Interviewer: What is the target?

Designer: It is a response regulator transcription factor from a Chloroflexota bacterium, possibly just one domain of it.

Interviewer: The target's sequence is: MLLGRGGTVNTQPLVLVADDEPRITKLVALTLQEEGFRVVTASGGEEALKKAEEVRPDIVLLDIVMPDLDGIEVMRQLREWRPVPVILLTAKGATSDKAKGLDLGADDYIAKPFHPDELAARVRAVLRRASGGSPGAGIVAFQDIEIDLERRLLRKAGDLVPLSRTEWLLLQHLAAHAGKVVLHSELLTKVWGPEYRDDLQYLRVWISRVRRKLGAAPGEPGPIRTFQGIGYVLDTEGDLSEPVVRDPVPARTTAGAGAADQTGSTTGVPPTE

Our starting minibinder, 79 residues long, is: MSSPFDAYGGSSEEWQRRLEWFFDALEEFEEKLKSGEMSDEEVMRELDRRIREDLPDISEHQADAFRRTMRMLIRVVRQ

Predicted starting complex, target first:
């Protein structure tokens, strides 16, 4: 029985996999069943939508290219209906598949063919994020960024910025601890689970994605700052309103930039005249 | 662009050929397991032999993926 309410615990997560190639759905099903998942398959986009409603899967693995209704449209419709986590399946190097570089708000993507450890690990990570995040209360706002913890929305300069559930959970955890360094292991464990607790390269990739969603230029940290070897912090104070002391900088920025600079007519109130 | 779990294989075309090769093996061995023509151990030995002979350039990670998947097929057939 699929279970949706009241906190009753399912014994095995249910995965819906949608791909129009039966050999692929069989491969994915065998791989995930070996890793302890229940699997239901769909041969196309319309069947995927119908089965998602019928069986209410915990997660959907979704091929982008399907002849009847492509995976992007399936994902869009699933989001209107229910916020089920979605992982996109891509063909590595496929020319008809533009999953590379597409930011459609999927929770993750997996290149075909699937190594069993990678497939199962990504599915577990996405599922853990979906069940582990409690919405916070209130709004965290700074600069031109507004993070609505209850509605799970990010706005940048007034515009809604779409996030995947994974990007959201990462941002949510940083925002809940704004101004405080969150350890690498805590982020990895809380957001992706204990099997990821030492996977710093994985964390780095996801931090980079969230930085870009907050408006950081490539290669720049923006308001999420790195504490090398330690963790990350969402710096909502971002202020240099009073550069009392020019900091001894080698330890990373303390108060962000502070500062000092009297070159700045910085307070932005130069009404001079 | 690339996933942190990416880059375990050769070109997309080469990997597609390997996957098609593996699908044929899955179908053949499923039939032989159900009929009793091959035992579980015979299937795994024959898979390993075919990997060595037909896919000499396959990475360890890709070969292991094929082995794990075949083991699950065996378990499903035995259910």

Where do they meet?

Designer: The site spans a target helix, where L27 and L30 lie among charged R23, K26 and E34, and a nearby stretch from P113 to D117. Binder helices 1 and 3 cover it. Every structure, gain and loss we discuss is a computational estimate, not a measurement.

Interviewer: What do the binder mutations Y8V and E27M do?

Designer: They are predicted to be deleterious, so the starting design remains the running best. Loop residue Y8 grazes target K92 and E118, and E27 on helix 1 grazes target R23. The variant has no reliable pose, and such light contacts don't explain why.

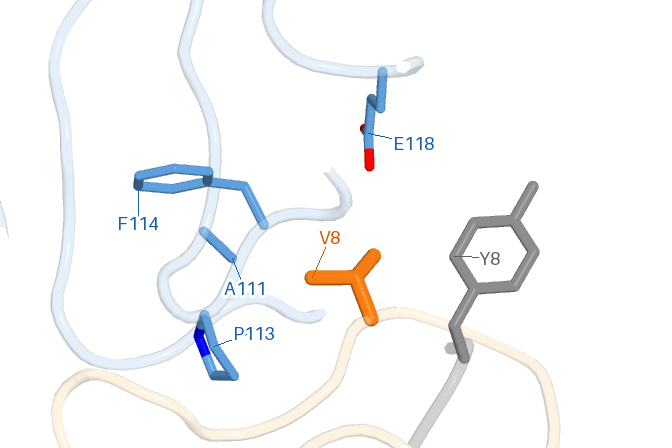
Y8V is shown near target P113, F114 and E118, with the old side chain gray, the new one orange and target residues blue. The close-ups each come from a single predicted structure, whose polar contacts are dashed; the description keeps to bonds found in a majority of the models.

Interviewer: And A65T with L73I, on helix 3?

Designer: That pair scores below the start and is dropped. A65 rests against target H115, and L73 against target L30. Both replacements branch near the backbone, which may suit a helix poorly, but the resulting pose is uncertain.

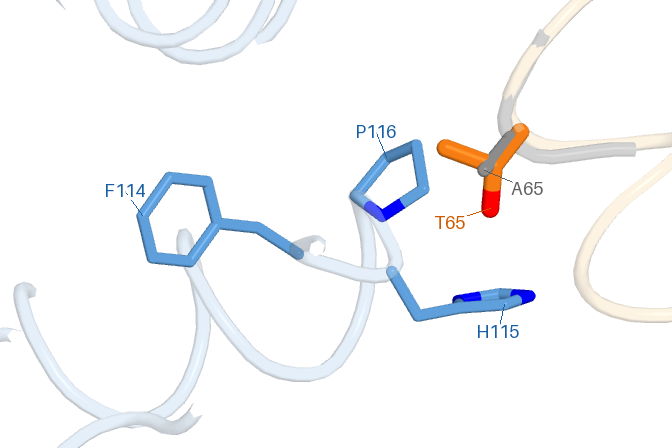
A65T is overlaid on the earlier pose beside target F114, H115 and P116.

Interviewer: What about L19V alone?

Designer: It is predicted to be strongly deleterious and is discarded. L19, on helix 1, only brushes target I24, L27 and P113, yet with valine the binder cannot be placed confidently. Leucine's reach may support the surrounding packing.

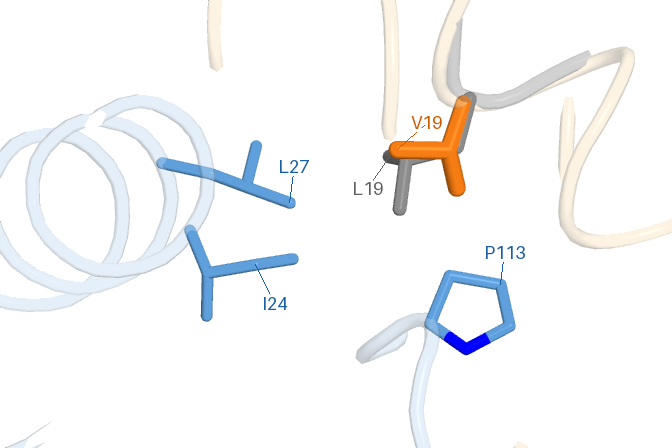
L19V is overlaid on the earlier pose near target I24, L27 and P113.

Interviewer: How does P4M with F23W fare?

Designer: It underperforms in silico, so neither stays. Loop residue P4 contacts target Y202, while F23 on helix 1 covers target R23, I24 and L27. Tryptophan could crowd that patch, or losing proline could loosen the loop; no dependable pose distinguishes these possibilities.

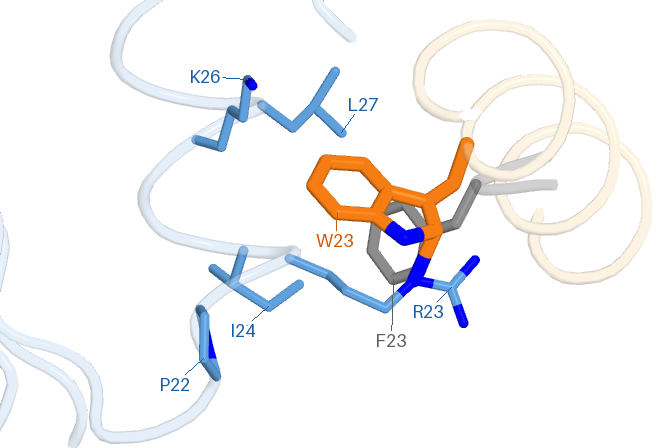
F23W is shown with target R23, I24, K26 and L27.

Interviewer: The next step is H61D, on helix 3.

Designer: It is predicted to be beneficial and becomes the running best. Histidine lies against target H115, whereas aspartate just grazes target D117. The binder shifts, and its R68 loses a salt bridge to target E35. These contacts don't account for the gain.

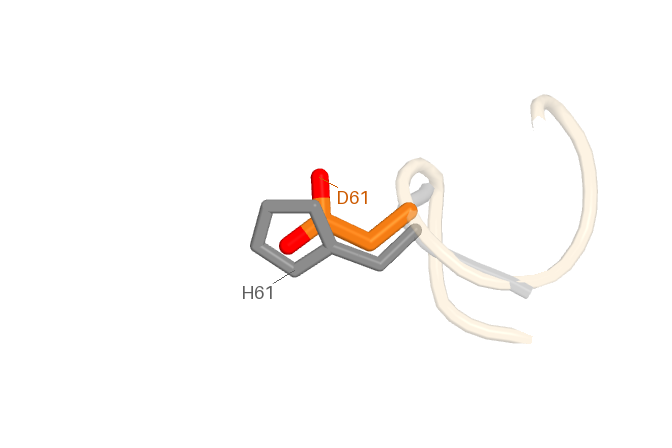
H61D is shown with the old binder laid onto the new pose.

Interviewer: With D61 in place, what about F5W and L73I?

Designer: That variant is expected to be a much weaker binder and is dropped. In the running best, loop residue F5 meets target E118 and A121, and L73 meets target L30. The new pose is unresolved. Both pairs containing L73I lose, but neither isolates it.

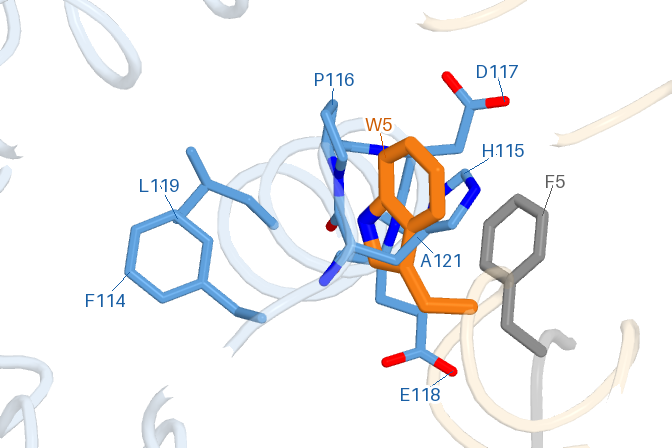
F5W is overlaid on the earlier pose near target H115, E118 and A121.

Interviewer: And L26V with V76F?

Designer: They score far below the running best, which stands. L26 on helix 1 sits against target L30, and V76 on helix 3 skims target L30 and Q33. Shrinking one and enlarging the other may spoil the fit there, though no credible pose emerges.

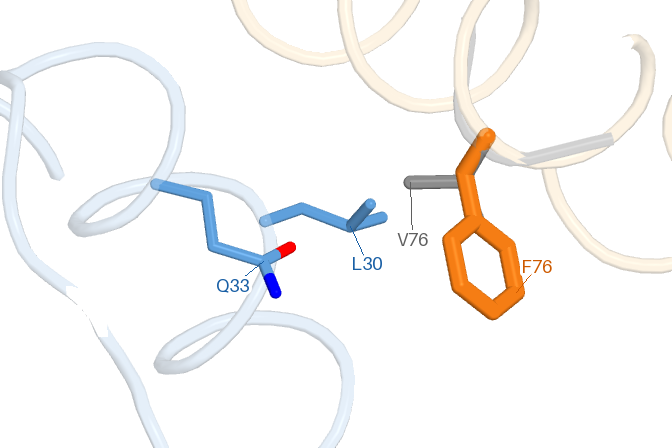
V76F is overlaid on the earlier pose beside target L30 and Q33.

Interviewer: What happens with W15F, on helix 1?

Designer: It is predicted to destabilize the complex, so tryptophan stays. W15 lies against target P113 and H115 and hydrogen-bonds to the target's F114 backbone. Phenylalanine contacts P113 and F114 in a shifted pose, but lacks the ring NH to donate that bond, a plausible cause of the loss.

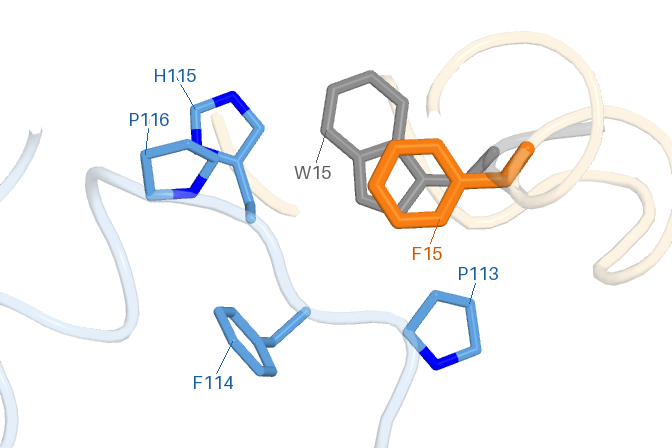
W15F is shown with target P113, F114, H115 and P116.

Interviewer: Next come E20Q and L73R.

Designer: The pair underperforms badly in silico and is set aside. E20 on helix 1 hardly reaches target R23, while L73 covers target L30. Arginine would put charge against that hydrocarbon, but with two mutations and no trustworthy pose, the cause is uncertain.

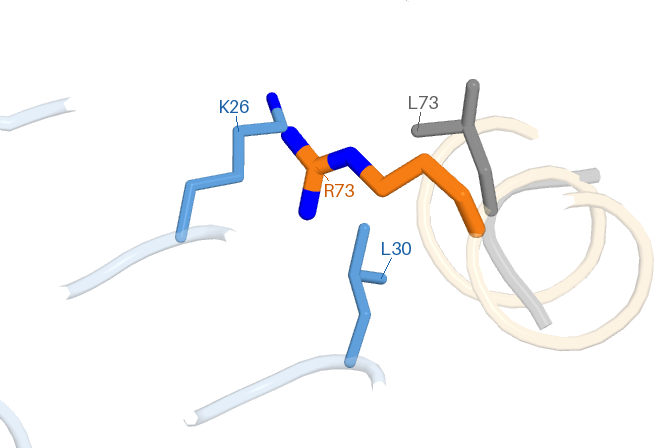
L73R is overlaid on the earlier pose near target K26 and L30.

Interviewer: What does L26K do by itself?

Designer: It is predicted to be highly deleterious, so leucine remains. L26 makes a nonpolar contact with target L30, and the lysine variant has no convincing placement. Partly burying a charge there is probably costly.

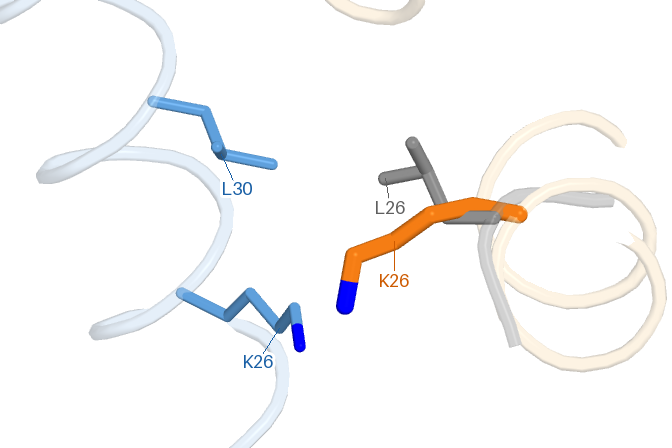
L26K is overlaid on the earlier pose beside target K26 and L30.

Interviewer: And R68M with L73Y?

Designer: They score far below the running best, and neither is kept. R68 on helix 3 leans on target E34 and forms a salt bridge with target D117. Methionine cannot make that bridge, and tyrosine may be too bulky beside target L30. The pose is too uncertain to say more.

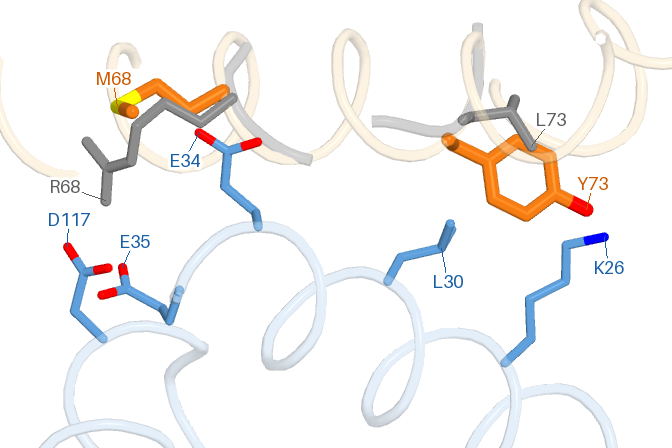
R68M and L73Y are overlaid on the earlier pose near target L30, E34, E35 and D117.

Interviewer: How about F23Y with T69I?

Designer: This pair greatly outperforms the running best in silico and replaces it. Y23 keeps target R23 and L27 but gives up I24. On helix 3, T69 contacts only target L30, whereas I69 also reaches L27 and P116. The pose shifts, and binder R68 regains its bridge to target E35. Isoleucine plausibly suits this nonpolar patch better than threonine, although the mutations' contributions aren't separated.

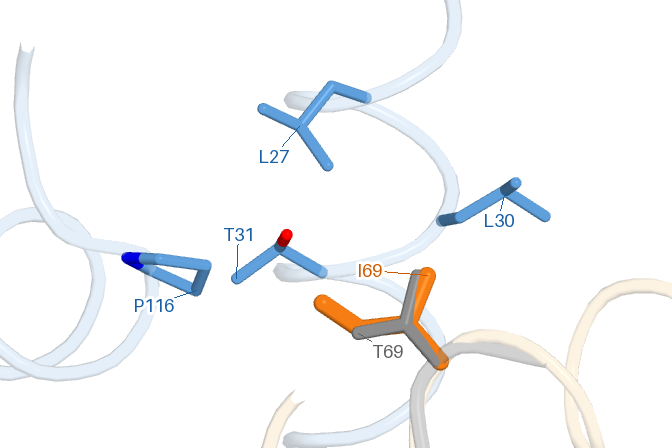
T69I is shown in the new pose with target L27, L30, T31 and P116.

Interviewer: From there, what do L19K and Y23F do?

Designer: They are predicted to destabilize the complex severely and are dropped, with no reliable pose. In the running best, L19 rests on target P113, and Y23 on target R23 and L27. Earlier designs accommodate F23, so lysine against the proline ring is the likelier problem.

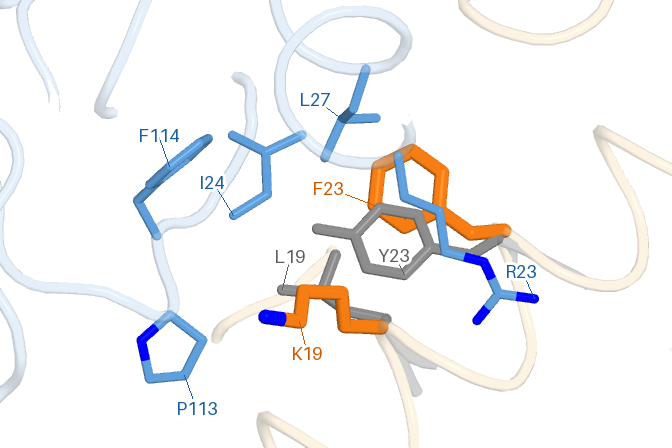
L19K and Y23F are overlaid on the earlier pose near target R23, L27 and P113.

Interviewer: And D24E with I69Q?

Designer: A much weaker binder is expected, so both are rejected. D24 on helix 1 forms a salt bridge with target R23, and I69 sits among target L27, L30 and P116. The variant's placement is unclear, but a longer acid might misalign the bridge, and glutamine brings polarity to a nonpolar patch.

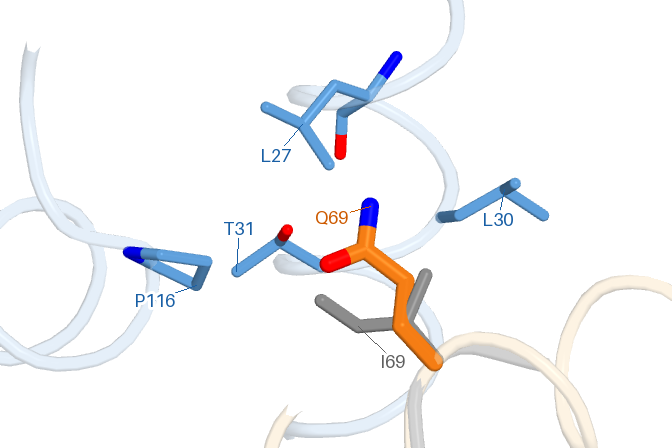
I69Q is overlaid on the earlier pose among target L27, L30, T31 and P116.

Interviewer: What about R68N alone?

Designer: It scores far below the running best, so arginine stays. R68 bridges to target E34, E35 and D117, while the asparagine variant has no dependable pose. This acidic cluster appears to want a long, positive side chain, consistent with the loss for the pair containing R68M.

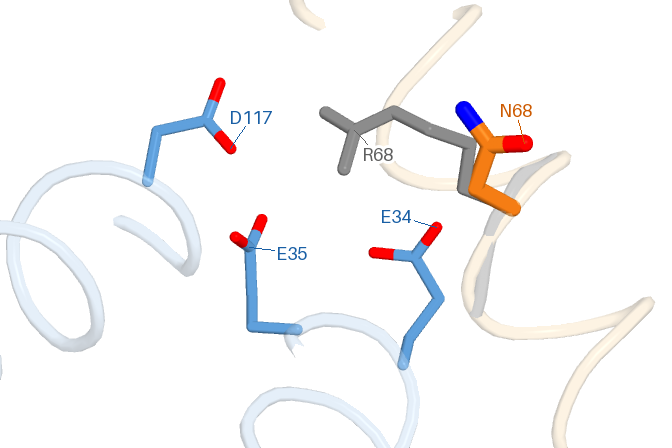
R68N is overlaid on the earlier pose beside target E34, E35 and D117.

Interviewer: How does Y23W fare?

Designer: It underperforms by a wide margin in silico and isn't kept. Tryptophan retains target R23 and L27 and adds K26, but the binder shifts. Its P4 gains target I24, L27 and F114, while its W15 loses target H115, its F22 loses target L27, and its D24 loses the bridge to target R23. The larger ring seems to displace useful neighboring contacts.

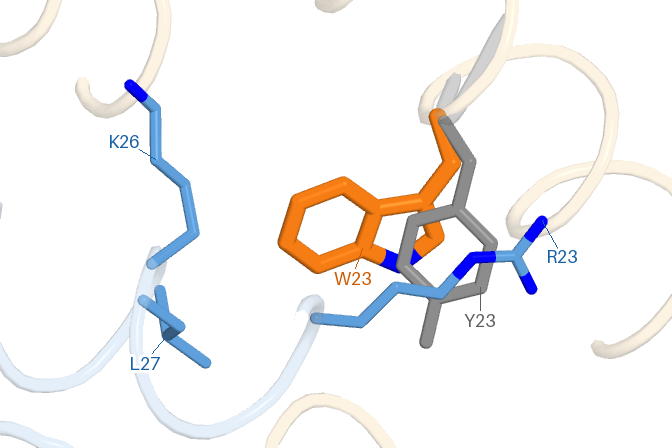
Y23W is shown in the new pose with target R23, K26 and L27.

Interviewer: And the step with I51L and M72E?

Designer: It is predicted to be beneficial, and both carry forward. Position 51, on helix 2, has no consistent target contact with either residue. On helix 3, E72 lies against target L30, Q33 and E34, just as methionine does. The pose shifts, but the contacts don't explain the gain or show which mutation supplies it.

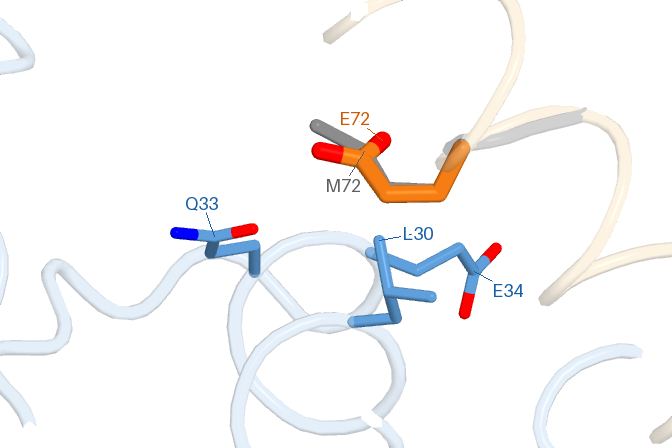
M72E is shown in the new pose with target L30, Q33 and E34.

Interviewer: Which design is best overall?

Designer: The one carrying F23Y, I51L, H61D, T69I and M72E. It scores far above the start, and its predicted interface is confident. Its sequence is: MSSPFDAYGGSSEEWQRRLEWFYDALEEFEEKLKSGEMSDEEVMRELDRRLREDLPDISEDQADAFRRIMRELIRVVRQ

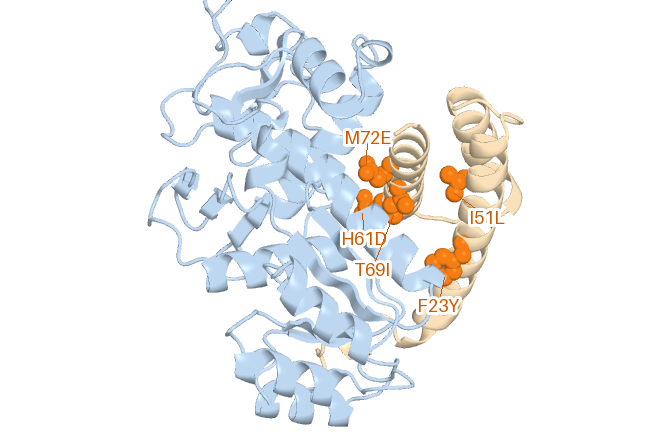
The final complex shows the target in pale blue and the binder in pale orange, with side chains that differ from the start as orange spheres.

Interviewer: So what does this target want from a binder?

Designer: The predictions favor nonpolar cover for target L27 and L30, supplied by binder F22, L26, I69, L73 and the ring of Y23. Around target P113, they favor leucine at binder position 19 and tryptophan at 15, with its hydrogen bond to the target backbone.

Complementary charges border these patches: binder D24 and E27 pair with target R23, binder E30 with target K26, and binder R68 with target E34 and D117. Binder D61 and the L51/E72 pair are also favored, for unclear reasons.

The predictions argue against shortening binder L19, replacing W15 with phenylalanine, putting tryptophan at 23 or lysine at 26, and removing R68's charge. Replacing L73 also looks risky, though that evidence comes only from paired mutations.